# Mutating a minibinder against a 2'-5' RNA ligase

The target, a 2'-5' RNA ligase from an unclassified Chloroflexota bacterium (possibly one domain of it): MAVTYSIAVFFDEETEQLLRQVWRVLAQSGLSDALYLSNNRPHITLSIYKNIDLEKTIKLLCSLACEFPVMDVSFRAVAIFPNTKDVFLMPSVSVQLMDLEQKLRNAFAKITIKSDTPYFLPGEWTPHCSMANDVRPDLLLPIVQKVMNVITFPLNGKIIGLGLTSYPPVNHLHYCPFTKEEAPEANPAV

The starting design, a 65-residue minibinder: MREERRKEFREEVRKQLKEIKEKGLEPILDIPFPDDDEEFKEYLQDAIEITKEFFGDKPIVIKVK

Computed backbone of the complex, before any changes:
């Protein structure tokens, strides 16, 4: 079985535990349990690859992570991918997060690694944090309702670093925290 | 009435999606949903159907108050 590699951003611990709570409630309610039972963590995927040079990829990710500070993220919307029957939280997308995703894509193009999915092409990326994947059609509406009821919106958190995951099975291969200090902004006269 | 409130919801969804499509923006609905479980499901089903009518298989996004 061919291994797939995922590059994603991860949240501060408090935010991660709140999102895992949603996974737990869905499982305990009999609505969806795959994410709760998995070895995965709540995340926002930036790209997916089938073939990587692992050592070069880890060095690249940590080099990129050094260029970015911890980022704010906010969740204010619940959404559905209607074709795959996925329920997700739609994050705010800062300029910093967009810049990170673009720099990641450009860096991998330089080392001739291509994503296998159109989902991460320019203009096609829908950032998301999954709450339930591939749900039964008759459970879709109850799942959306439960997600909306369990979370106190807005859910505000931090994106604190980049991670590399392989699957199947899910293995967390490396983590590179964001380390850049934000420079003071110039204060324009207007 | 329940039926009149649902009709008003559908009209507002169509209004928002029409304006969004005219501006070339991605569909995000900013509209309140009812607290009642069965009414919520009816409204969500309506929002899904109308979004598909205007935008096909794009994600259906509901802003939460």

The site on the ligase combined an exposed strand (A77 to F81), nearby F88 and M90, a loop carrying P82, N83 and T84, and a helical face presenting L141, V144, Q145 and M148. At the start, binder residues I60, I62 and V64 made backbone hydrogen bonds along the target's strand. The binder's second helix laid F40, K41 and L44 against the helical face and I48 against target I80.

All structures and binding outcomes here were computed, with nothing measured. Each step was made on the best design so far, the incumbent, and compared with it.

## Step 1: P59M

P59M gave a large predicted loss. P59, in the loop before the binder's second strand, had rested on target F81, and with methionine there the complex could not be modelled with confidence. Proline restricts the backbone, so a flexible, greasy replacement may have loosened the loop without offering anything in return.

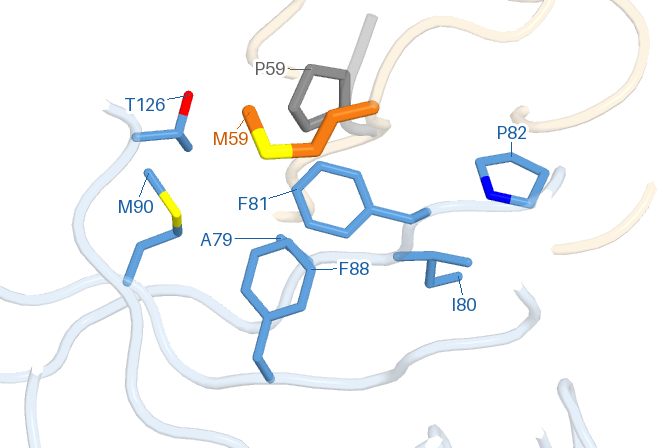
P59M near target F81, P82 and F88, with the old side chain in gray, the new one in orange and target residues in blue. Each close-up shows one of several predicted models, with close polar atoms joined by dashes; some don't hold up in repeat predictions, and the text doesn't count them.

## Step 2: P59F

Phenylalanine at the same position was computed to be highly unfavorable. An aromatic ring might in principle stack on target F81, but no reliable binding mode emerged. Hydrophobic bulk was apparently a poor substitute for proline.

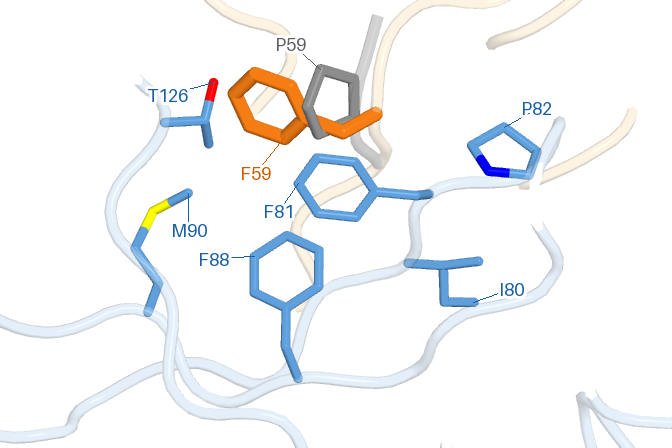
P59F beside target F81, P82 and M90.

## Step 3: Q45K

Q45K was predicted to be tolerated, with essentially no change. Both side chains only grazed target L141 from the binder's second helix, so the new charge probably had little to act on. The starting design remained the incumbent.

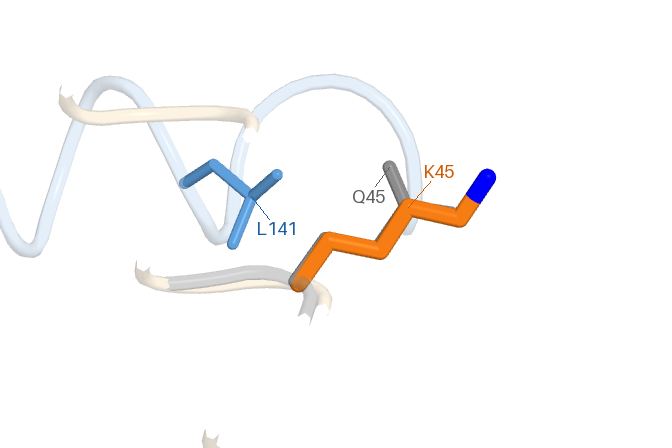
Q45K next to target L141.

## Step 4: K41R/D57E/P59E

Together, K41R/D57E/P59E produced a predicted gain and became the incumbent. Binder R41 lay against target L141, as lysine had. D57 had leaned on target N83, whereas E57 hydrogen-bonded to it through the backbone. E59 kept proline's contact with F81, added one with N83, and hydrogen-bonded to the backbone of N83 and T84 and to the T84 side chain. A carboxylate suits such a loop because it can accept bonds from both amides and hydroxyls.

The binder also shifted. I60 gave up its backbone bond to target I80, and the strand pairing slid so that I62 faced I80 and V64 faced V78. Binder F33 replaced F40 on target M148, F40 reached V144, and I48 picked up P82. The E59 bonds were a plausible source of the gain, but no mutation was tested alone.

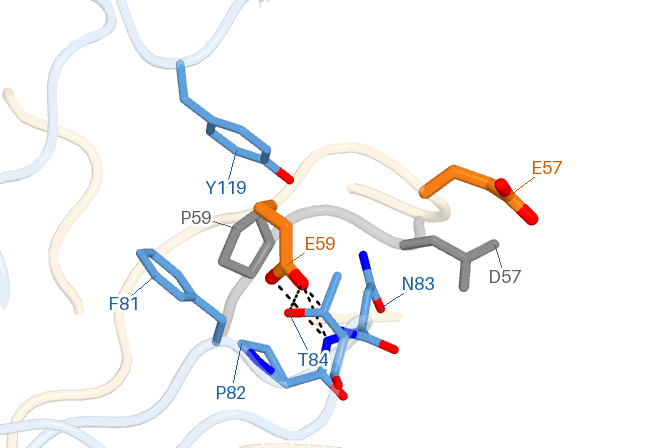
P59E and D57E near target F81, N83 and T84, with the old binder laid onto the new pose.

## Step 5: R41K/K52L/E59D

R41K/K52L/E59D was predicted to be severely damaging, and the binder's placement became uncertain. Its R41 had contacted target L141, K52 had only brushed N83, and E59 had bonded to the N83 and T84 loop. Aspartate is one carbon shorter than glutamate and may have fallen short of those partners, though the other mutations could also have contributed.

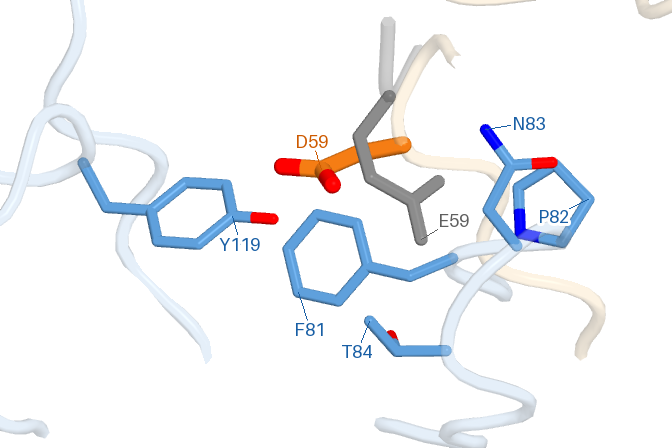
E59D near target N83 and T84, with the variant laid onto the earlier design's pose.

## Step 6: Q45E/E59Y/K63V

A large predicted loss followed Q45E/E59Y/K63V, again without a dependable model of the complex. Binder Q45 had made no consistent contact, but E59 had engaged the target's loop and K63 had lain across A77 and M90. Tyrosine removed the carboxylate and valine shortened the reach at 63, and their effects could not be separated.

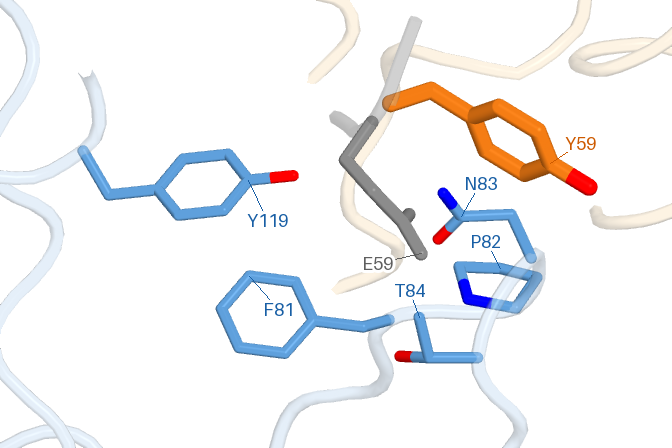
E59Y beside target F81, N83 and T84.

## Step 7: V64I

V64I was computed to be favorable and was carried forward. Valine, on the binder's second strand, had made a backbone bond to target V78 and touched M148. Isoleucine kept both and also packed against V78 and V144. Its extra carbon probably filled hydrophobic space between the target's strand and helix, while its branched shape still suited a strand.

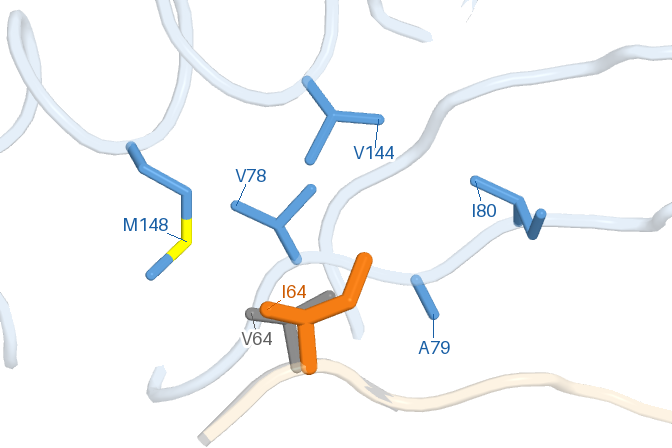
V64I among target V78, V144 and M148.

## Step 8: I64Q

Changing that isoleucine to glutamine was predicted to be very damaging, and no trustworthy pose remained. A polar amide was likely a poor match for target V78, V144 and M148, whose side chains could not replace the water it would shed.

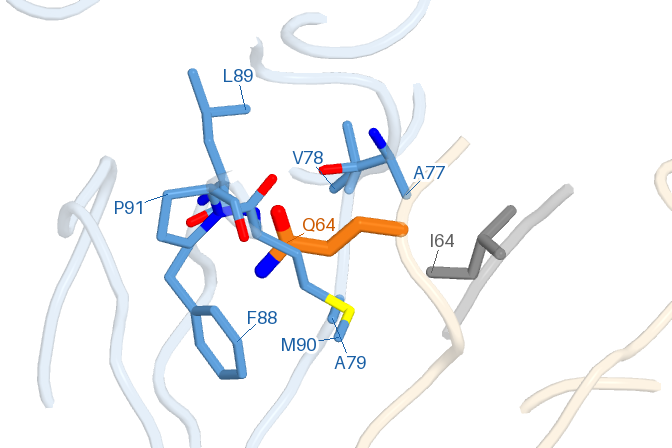
I64Q near target A77, V78 and M90, with the variant laid onto the earlier design's pose.

## Step 9: L44D

L44D brought a steep predicted loss. Leucine had packed from the binder's second helix onto target L140 and L141, while the aspartate variant could not be placed reliably. Burying a charge against leucines is costly, and aspartate also favors helices less than leucine does, so either effect may have mattered.

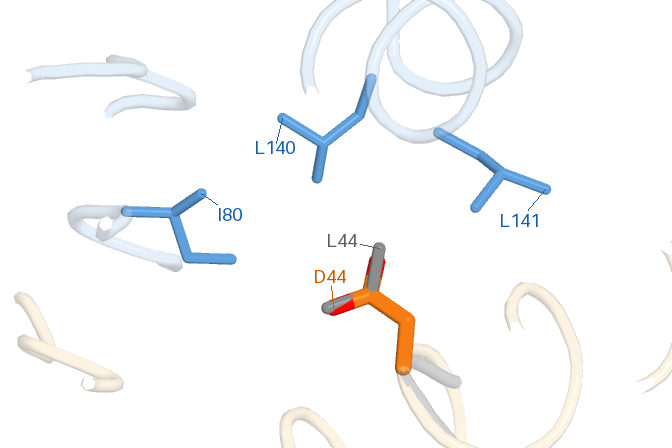
L44D near target I80, L140 and L141, with the variant laid onto the earlier design's pose.

## Step 10: I62W

I62W was computed to be strongly unfavorable. Like isoleucine, tryptophan made the backbone bond to target I80 and packed on I80 and P82. The differences lay elsewhere: binder F40 lost V144 and Q145, R41 lost L141, and F33 gained L141 and V144. The large ring may have disturbed how the neighboring helix sat.

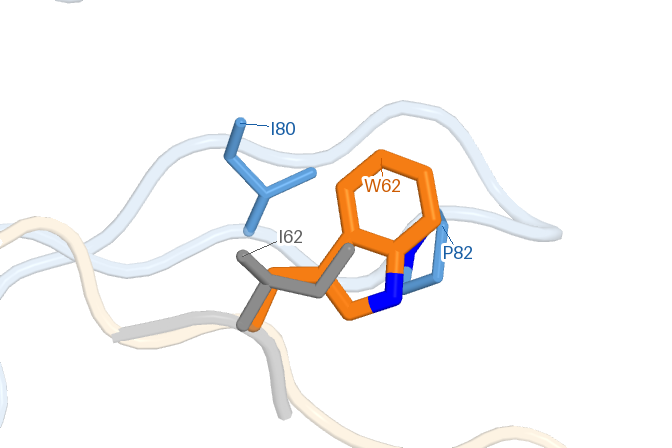
I62W against target I80 and P82.

## Step 11: I28L

Despite being conservative, I28L gave a large predicted loss and left the binding mode unresolved. I28, in the binder's first strand, had hardly reached target M90, so its contacts did not explain the result. It may have supported the binder's own sheet, where isoleucine is generally favored over leucine.

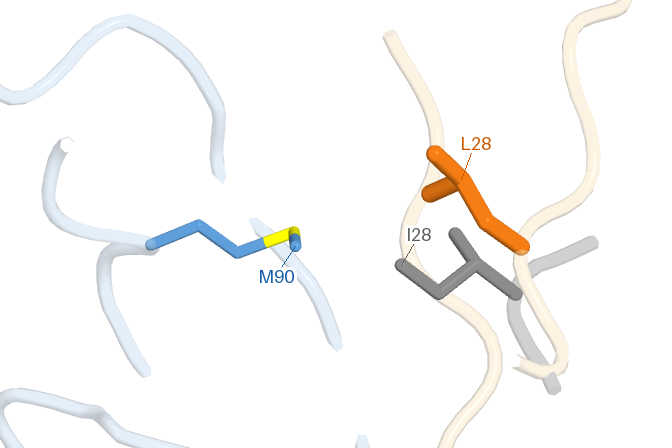
I28L near target M90, with the variant laid onto the earlier design's pose.

## Step 12: I62M

Methionine at 62 was predicted to be highly damaging. It preserved isoleucine's contacts with target I80 and P82, yet binder F40 came off Q145, L44 off L141 and I48 off I80. Since tryptophan had also disrupted the helix contacts, isoleucine's compact, branched shape seemed to help strand and helix fit the target together.

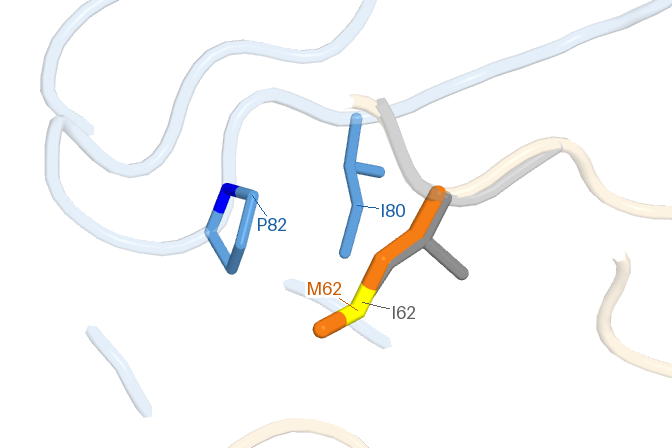
I62M against target I80 and P82.

## Step 13: E59F

E59F alone caused a large predicted loss, with no convincing complex. Phenylalanine could not reproduce glutamate's side-chain hydrogen bonds to target N83 and T84. This supported a polar role for binder position 59 and agreed with the earlier results for hydrophobic residues there.

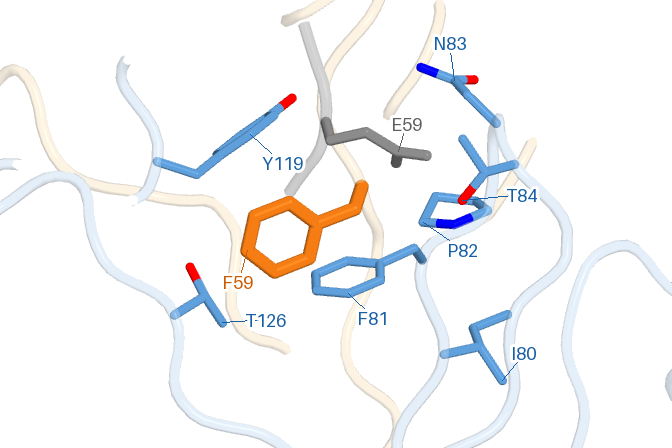
E59F near target F81, N83 and T84, with the variant laid onto the earlier design's pose.

## Step 14: R41A

R41A was predicted to be advantageous and became the incumbent. Alanine still touched target L141, as arginine had, so the contacts offered no clear explanation. Possibly a small, helix-friendly residue covered this nonpolar spot without having to restrain a long, charged chain.

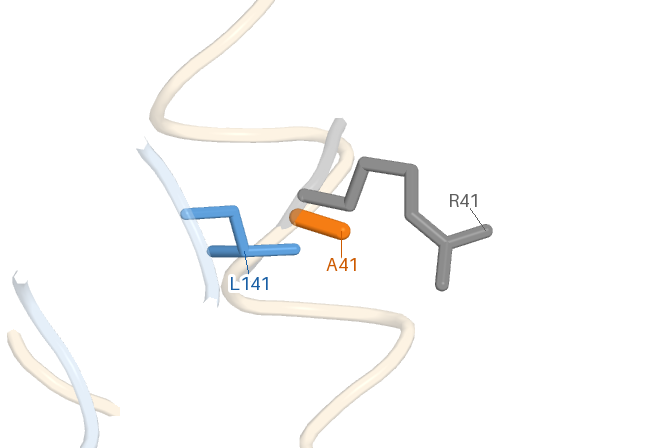
R41A facing target L141.

## Step 15: I28W/I60W/K63Y

I28W/I60W/K63Y was computed to be very unfavorable, and its pose was uncertain. Binder I28 had only skimmed target M90, and I60 the stretch from I80 to P82, while K63 had packed on A77 and M90. The bulky aromatics may have crowded the interface or the binder's fold, but none could be singled out.

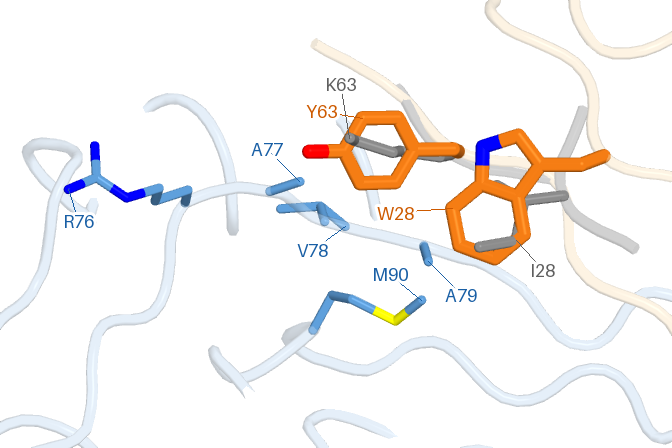
K63Y and I28W near target A77, A79 and M90.

## The resulting design

The best design overall came from step 14 and carried K41A/D57E/P59E/V64I. Its interface was confidently modelled, with a large predicted gain over the start.

Its sequence: MREERRKEFREEVRKQLKEIKEKGLEPILDIPFPDDDEEFAEYLQDAIEITKEFFGEKEIVIKIK

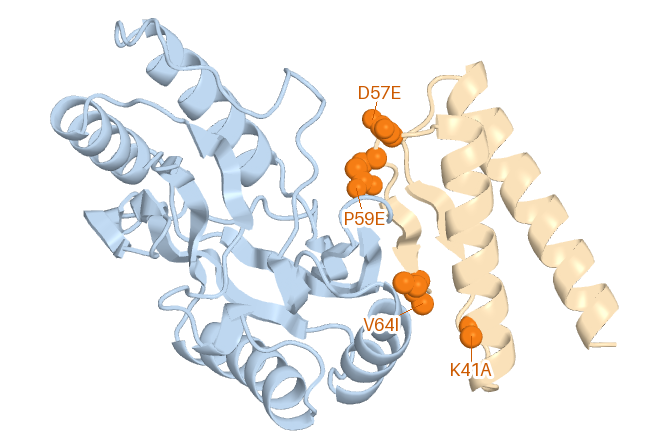
The whole final complex, with the target in pale blue, the binder in pale orange and side chains that differ from the start as orange spheres.

## What this target wants

The predictions favored a binder strand paired with target V78 and I80, with isoleucine at both 62 and 64. Beside it, binder V61 covered target F81, F88 and M90, and K63 covered A77 and M90. The target's helical face was best met with nonpolar residues: F33 on M148, and F40, L44 and a small A41 around L141, with I48 extending to I80 and P82. At the target's N83 and T84 loop, the models favored hydrogen bonds from glutamate at 59, accompanied by the backbone of binder residues 56 and 57.

The predictions argued against large hydrophobic residues at 59, aspartate at 44, glutamine at 64, and longer or bulkier side chains at 62. Light contact was no guarantee of freedom to mutate: position 45 accepted lysine, but even leucine in place of I28 was computed to be costly.